# Binding a Mixed Surface on an Anti-Sigma Factor Antagonist

A surface that mixes nonpolar and charged groups poses a chemical problem. Covering its hydrophobic side chains is favorable, but any polar group stripped of water along the way needs a new partner. Our target, an anti-sigma factor antagonist from Actinomycetospora, presents such a site, built mostly from helices.

Target sequence: MHDGADRPAPDPGTVEVALRDASDGVAVVAVVGDVDAAATSAVRAGVDEAAAGARAVVLDLEEVALLASAGMTLLLEVTEDLRGRGVPLLLVAQARTVRRPLRITGLDRVLTLHDDVASARAAIDG

The starting design, an 89-residue minibinder: SGKTWEELSPEEREEAIYIRDLVVRIVRQMKEDYVAKNGGSPFAAERVAVYNLIIERISELMNPDDIAALKDAKADKIPKMEARMAAQN

Backbone model:
Amino acid sequence: MHDGADRPAPDPGTVEVALRDASDGVAVVAVVGDVDAAATSAVRAGVDEAAAGARAVVLDLEEVALLASAGMTLLLEVTEDLRGRGVPLLLVAQARTVRRPLRITGLDRVLTLHDDVASARAAIDG
Amino acid sequence: SGKTWEELSPEEREEAIYIRDLVVRIVRQMKEDYVAKNGGSPFAAERVAVYNLIIERISELMNPDDIAALKDAKADKIPKMEARMAAQN
């Protein structure tokens, strides 16, 4: 017995993606754990779901323990995808685990990073 | 490690430069792969500019801890790239 459903599912790893707030049409999605190749589907799905009916998505990365290369590619992809849908994506990160790899690669000049959710929300309305 | 560039031995600097060059080659390949698959995307020119920015920033790195972090971040792609480089010789 070996149907296509028996293929091992990607290990979701330790990542958790949770909608924390949706007030004012702004969906705040938190990501907890490692954002590596195994995590990208879960993070993408959470962002996509949050973007449905939202005027903006705030992706809170403060509890990310590891941001791997695949995670950085994912951030570019979801930013592009949401922009095509007219929904800005704002990233929240002060943690070194996120800021350092983005700074090293220069992606901090491409992706708009905010210090906290309050700052990100203010930028949406300013 | 915590060493500055100036604290590295000549051999350590050569290793850091090798790793930096290796990561640059990986990002160039990612750019080429992206263009081959997605050249018709409305975001293609912008994404290529992002890859070029990344290549520029990495090419100029002088912080040994940052170079080591890049090595770790690209660890899954390094064996394929090293094999490719060896086959060219």
């Amino acid at each position: 017995m070996h149907d296509g459903a028996d293929r091992p599912a990607p290990d979701p790893g330790t990542v958790e993606v949770a909608l924390r707030d949706a007030s004012d049409g702004v969906a705040v999605v938190a990501v907890v754990g490692d954002v590596d190749a195994a995590a990208t589907s879960a993070v993408r799905a959470g962002v996509d779901e949050a973007a449905a009916g939202a005027r903006a998505v705030v992706l809170d990365l403060e509890e990310v323990a590891l941001l791997a290369s695949a995670g950085m590619t994912l951030l570019l992809e979801v930013t592009e995808d949401l922009r095509g849908r007219g929904v800005p994506l704002l990233l929240v990160a002060q943690a070194r685990t996120v800021r350092r790899p983005l700074r090293i690669t220069g992606l901090d000049r491409v992706l708009t990073l905010h210090d906290d959710v309050a700052s990100a929300r203010a930028a949406i309305d300013g | 490690s915590g060493k500055t560039w100036e604290e590295l031995s000549p051999e350590e600097r050569e290793e850091a430069i090798y790793i930096r060059d290796l990561v640059v080659r990986i990002v160039r390949q990612m750019k080429e792969d992206y263009v081959a698959k997605n050249g018709g995307s409305p975001f293609a020119a912008e994404r290529v500019a992002v890859y070029n920015l990344i290549i520029e920033r990495i090419s100029e790195l002088m912080n040994p801890d940052d170079i080591a972090a890049l090595k770790d971040a690209k660890a899954d792609k390094i064996p394929k790239m090293e094999a490719r480089m060896a086959a060219q010789n």

Every structure and binding outcome here is a computed prediction, with no measurement behind it. Each mutant is made from the best design so far, the current lead, and compared with it.

## The second helix and its partners

We begin with alanine in place of Arg57, on the binder's second helix. The arginine hydrogen-bonds to the backbone of target Arg103, rests against Thr105 and Gly106, and lies near the like charge of Arg109. The predicted consequence is greatly weakened binding. The mutant cannot be placed reliably on the target, perhaps because a methyl group replaces too little of the lost contact.

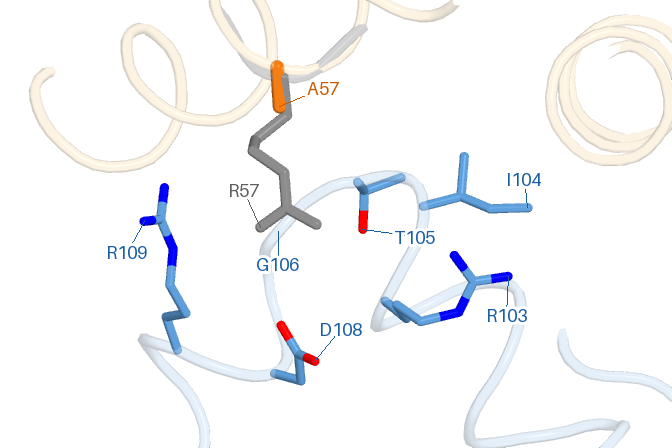
Alanine (orange) in place of binder Arg57 (gray), overlaid on the earlier pose, with target residues including Arg103, Thr105 and Arg109 in blue. In every panel, a dashed line is a polar contact in that particular model; the text counts only contacts that most of the models share.

Now take isoleucine in place of Val50, which sits on the same helix against target Leu76 and Val110. The short version: binding is expected to be much worse. No trustworthy bound arrangement emerges. Both side chains are hydrophobic and branched, so the result suggests a snug space with little room for another carbon.

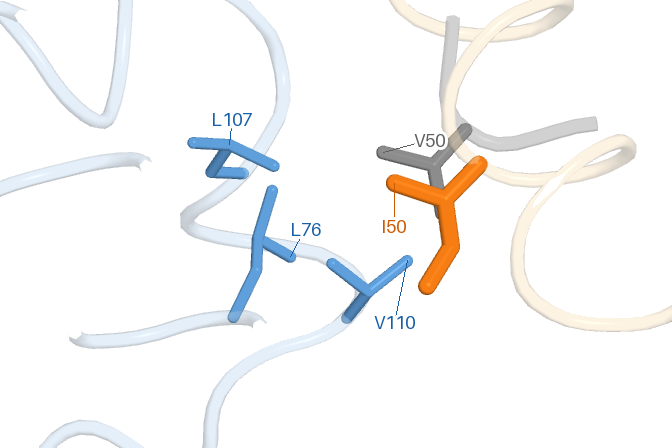
Isoleucine in place of binder Val50, beside target Leu76, Leu107 and Val110.

Glutamine in place of binder Arg57 puts a neutral amide where the arginine meets target Thr105, Gly106 and the Arg103 backbone. This mutant gives a large loss in predicted affinity. Its position on the target is uncertain, leaving no contacts to interpret, but being able to donate a hydrogen bond is apparently insufficient here.

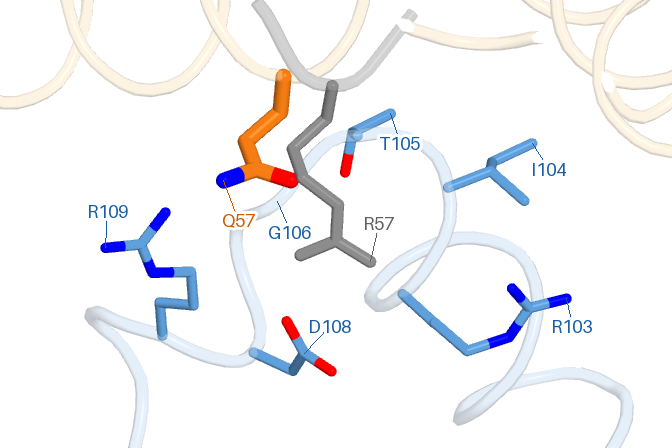
Glutamine in place of binder Arg57, near target Arg103, Thr105, Gly106 and Arg109.

Next comes methionine in place of Ile54, a second-helix residue touching target Thr105 and Leu107. The substitution enhances predicted affinity, and the mutant becomes the current lead. Met54 keeps both partners, while binder Ile58 now also meets Thr105. A flexible, unbranched side chain may let this stretch of helix settle more closely.

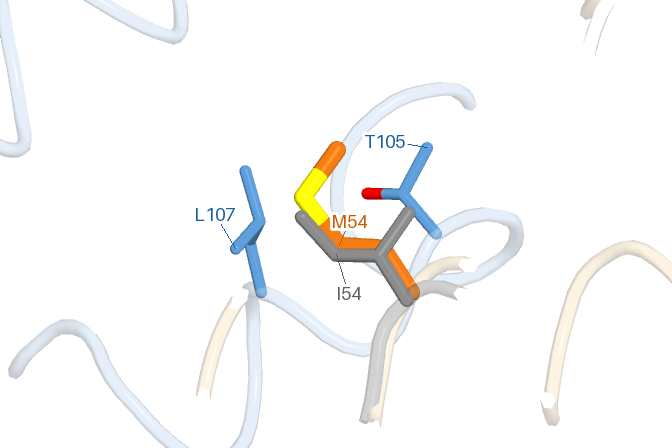
Methionine in place of binder Ile54, with target Thr105 and Leu107.

With Met54 carried forward, consider methionine in place of binder Arg57, again changing the partner of target Arg103, Thr105 and Gly106. Modelled engagement of the target wanes sharply, and no dependable complex results. Length and flexibility alone seem unable to stand in for the arginine's interactions.

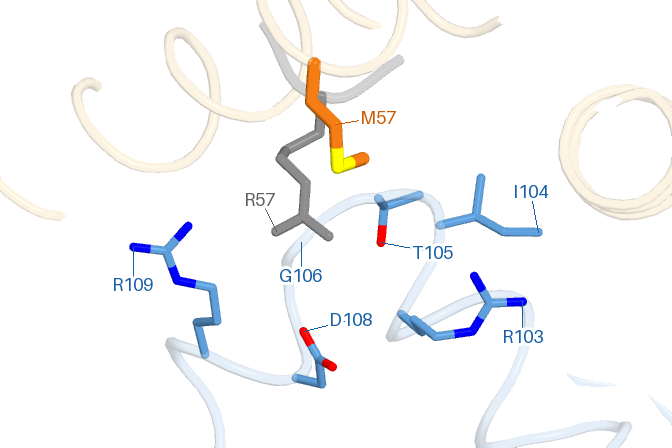
Methionine in place of binder Arg57, overlaid on the earlier pose near target Arg103, Thr105, Gly106 and Arg109.

## Around target Ser69 and Arg109

On the binder's third helix, we examine leucine in place of Asp76, which only grazes target Ser69. The predicted consequence is much weaker binding. Leu76 rests against the serine, but binder Lys74 loses both its hydrogen bond and its packing there. Trading a polar partner for a nonpolar one may leave the serine's hydroxyl poorly satisfied.

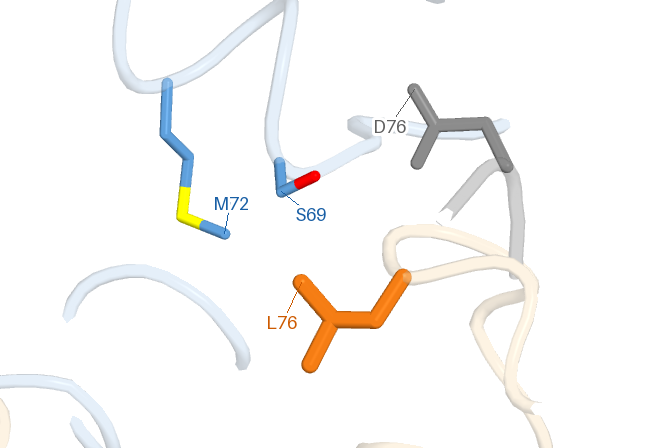
Leucine in place of binder Asp76, with the earlier binder overlaid on the new pose beside target Ser69 and Met72.

Back on the second helix, threonine in place of Arg57 changes the residue that bonds to the target's Arg103 backbone and approaches Arg109. In short, binding is expected to be far better, and Thr57 joins Met54 in the current lead. Threonine gives up the backbone bond, retains the packing against Thr105 and Gly106, and hydrogen-bonds to Arg109.

A repulsion has plausibly become an attraction. Removing the charge cannot be the whole explanation, since alanine, glutamine and methionine also remove it. Threonine's distinction is probably geometric: its short, branched side chain holds a hydroxyl at a suitable distance while still covering the surface.

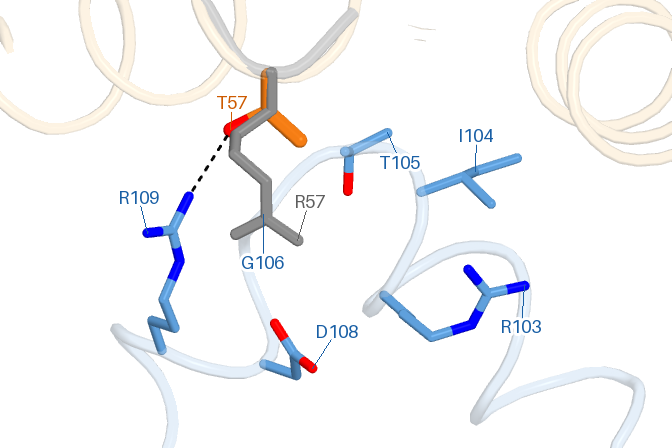
Threonine in place of binder Arg57, near target Arg103, Thr105, Gly106 and Arg109.

Phenylalanine in place of Lys74 alters a third-helix residue that leans on target Ser69 and hydrogen-bonds to it. This mutant gives a gain in predicted affinity, so Phe74 is carried forward. The ring contacts target Ser69, Met72 and Thr105. Binder Asp76 and Lys77 now hydrogen-bond to Ser69, although Lys77 stops packing against it and binder Asp65 loses a backbone hydrogen bond to target Arg100. The benefit likely comes from covering more nonpolar surface while neighbors satisfy the serine.

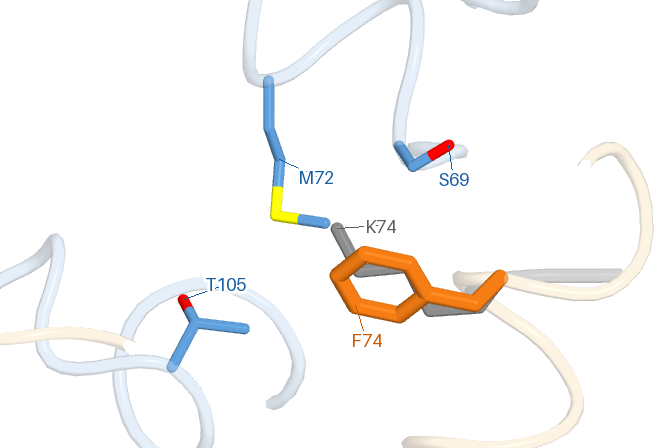
Phenylalanine in place of binder Lys74, with target Ser69, Met72 and Thr105.

Aspartate in place of binder Lys77 reverses the charge on one of those hydrogen-bond partners of target Ser69. The substitution is neutral for predicted affinity, and the lead keeps its lysine. Asp77 also bonds to the serine, while binder Asp76 ceases to. A hydroxyl can both donate and accept hydrogen bonds, which may explain why either charge serves.

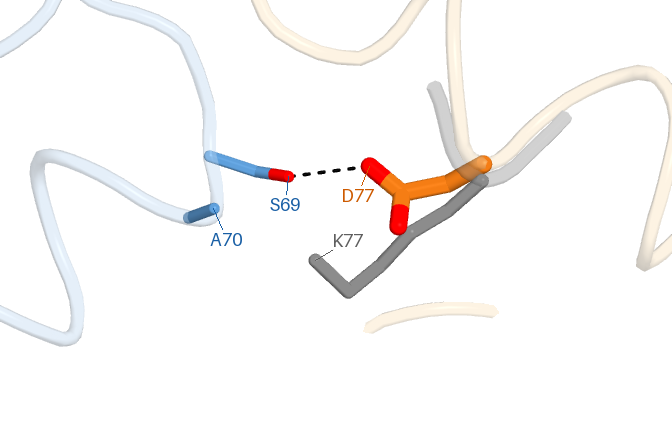
Aspartate in place of binder Lys77, beside target Ser69 and Ala70.

Next is phenylalanine in place of binder Asp76, which in the current lead hydrogen-bonds to target Ser69. Modelled engagement persists essentially unchanged, and the edit is set aside. Phe76 finds no lasting target contact, and binder Phe74 loses touch with target Thr105. The aspartate's bond therefore looks dispensable. Leucine's earlier penalty may reflect its shape or its different surroundings, since position 74 holds lysine in that mutant.

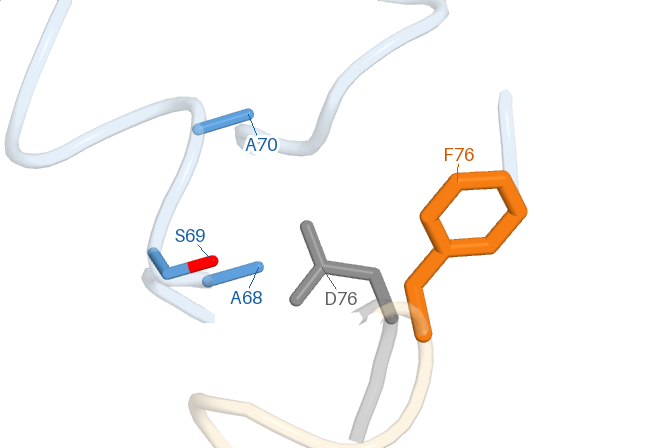
Phenylalanine in place of binder Asp76, near target Ala68, Ser69 and Ala70.

## The flanks of the site

Glutamate in place of Asp65 lengthens an acidic side chain on the binder's third helix that only brushes target Arg100. The predicted consequence is preserved binding, so the lead stands. Glu65 forms a salt bridge with Arg100, but the costs of shedding water and ordering flexible side chains may cancel the attraction.

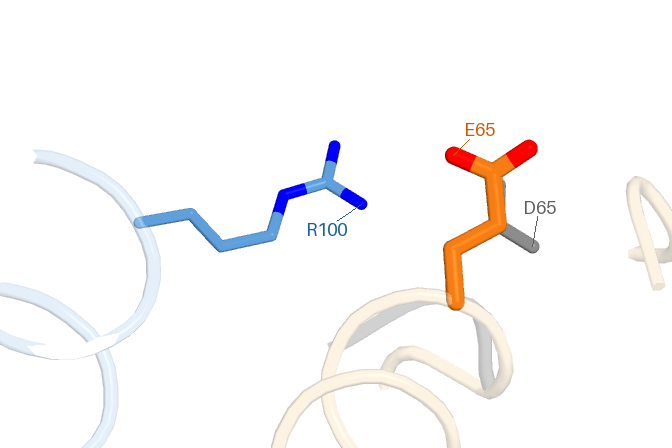
Glutamate in place of binder Asp65, with target Arg100.

Further along that helix, take phenylalanine in place of Ala73, whose backbone hydrogen-bonds to the backbone of target Ser69. The short version: no real change in binding is expected, and alanine stays. The backbone bond survives, and the new residue touches target Leu67, Ala68, Ser69, Met72, Pro101 and Thr105. Binder Met30 and Met54 also reach Met72. These contacts do not explain the flat result, a reminder that a broader interface need not be a better one.

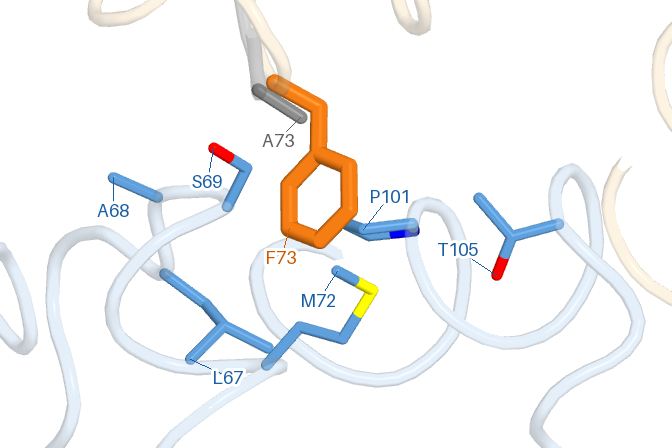
Phenylalanine in place of binder Ala73, among target Leu67, Ala68, Ser69, Met72, Pro101 and Thr105.

On the second helix, glutamate in place of Phe43 replaces a ring lying against target Glu80 and Arg83. This mutant shows parity in predicted affinity and is not retained. Glu43 makes no persistent contact with the target, even with the oppositely charged arginine, so the ring's packing probably contributes little.

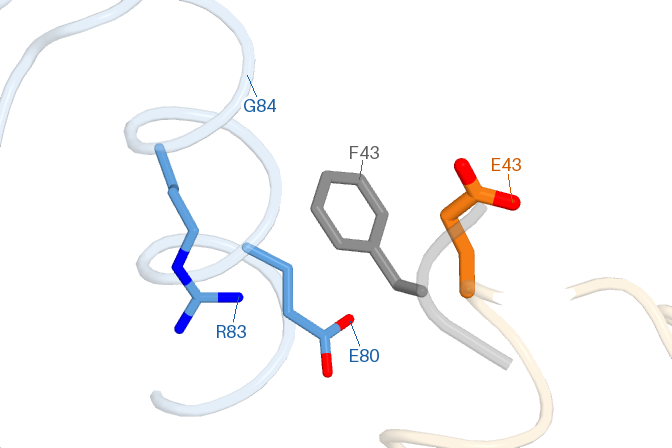
Glutamate in place of binder Phe43, near target Glu80, Arg83 and Gly84.

## Target Ile104 and the binder's periphery

Tyrosine in place of Ile58 changes a second-helix residue resting on target Thr105. The substitution greatly reduces predicted affinity. Tyr58 reaches both Ile104 and Thr105, but binder Met54 loses target Leu107, and binder Thr57 loses its packing against target Thr105 and Gly106. The bulky ring seems to prop the helix away from the surface.

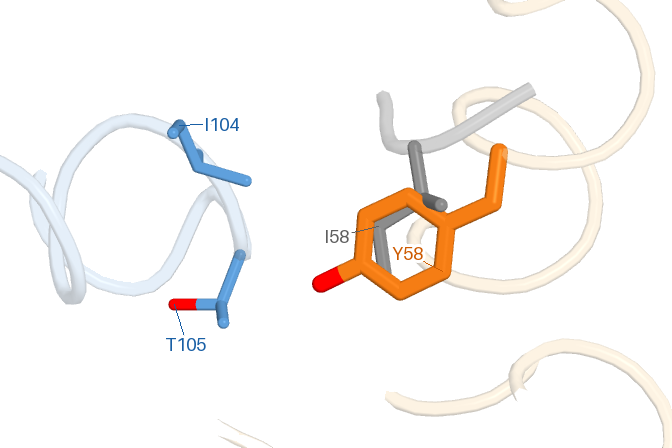
Tyrosine in place of binder Ile58, with target Ile104 and Thr105.

In the binder loop that follows, isoleucine in place of Leu61 shifts the branch point of a side chain touching target Ile104. Modelled engagement holds steady, and the lead keeps leucine. Ile61 maintains the contact, while binder Asp76 gains a hydrogen bond to the backbone of target Ala70. Either hydrophobic shape appears to fit.

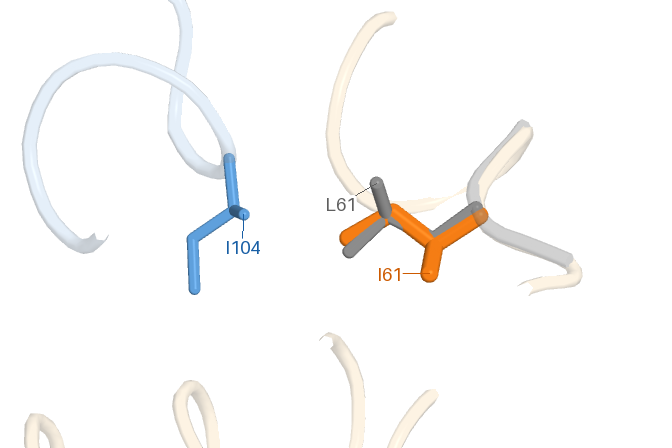
Isoleucine in place of binder Leu61, beside target Ile104.

Lysine in place of Gln88 adds a charge near the binder's C-terminus, where the glutamine has no stable target contact. The predicted consequence is preserved binding, and the edit is not carried forward. Lysine finds no partner either, presumably because it lies too far from the interface.

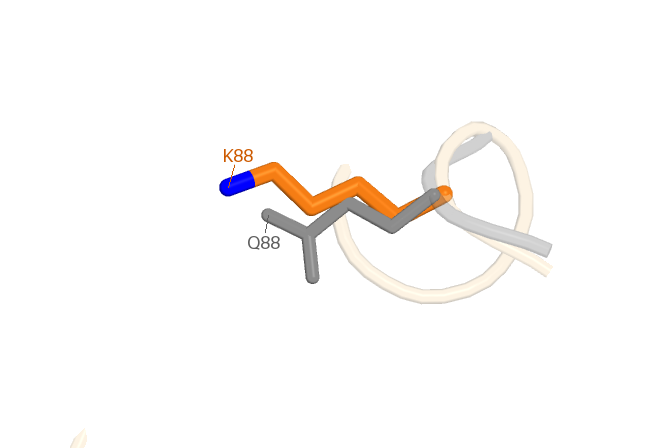
Lysine in place of binder Gln88, with no target residue close enough to show.

## What this target asks of a binder

The best design in the series combines Met54, Thr57 and Phe74. It is predicted to bind far better than the starting design, and its interface is modelled with confidence.

Its sequence: SGKTWEELSPEEREEAIYIRDLVVRIVRQMKEDYVAKNGGSPFAAERVAVYNLMIETISELMNPDDIAALKDAFADKIPKMEARMAAQN

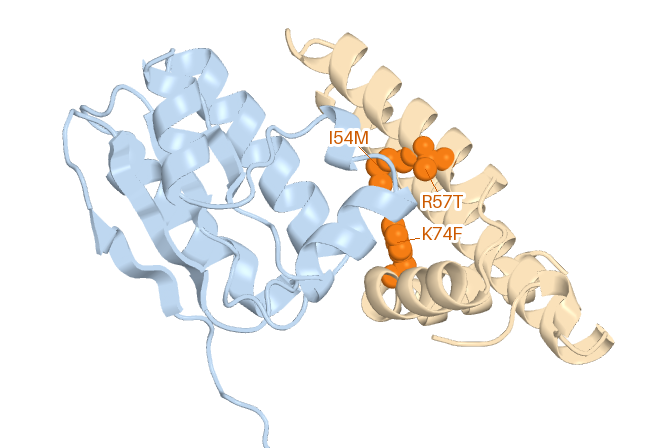
The whole final complex, with the target pale blue, the binder pale orange, and binder Met54, Thr57 and Phe74 as orange spheres.

Along the binder's second helix, the predictions favor closely fitted side chains: valine at 50 against target Leu76 and Val110, flexible methionine at 54 against Thr105 and Leu107, and isoleucine at 58 against Thr105. At 57 they favor threonine, which combines compact packing with a hydrogen bond to target Arg109.

On the third helix, they favor an aromatic ring at 74 reaching target Met72 and Thr105, with a polar neighbor available for Ser69. The model also retains salt bridges from binder Glu46 to target Arg83, binder Arg47 to target Glu80, and binder Asp66 to target Arg100 and Arg103, though no mutant tests their worth.

Binder positions 43, 61, 65, 73, 77 and 88 tolerate the edits tried without predicted benefit. The predictions argue against extra bulk at 50 or 58, against alanine, glutamine or methionine at 57, and against leucine at 76 alongside Lys74. Above all, they favor added contact that leaves the packing around target Thr105 intact.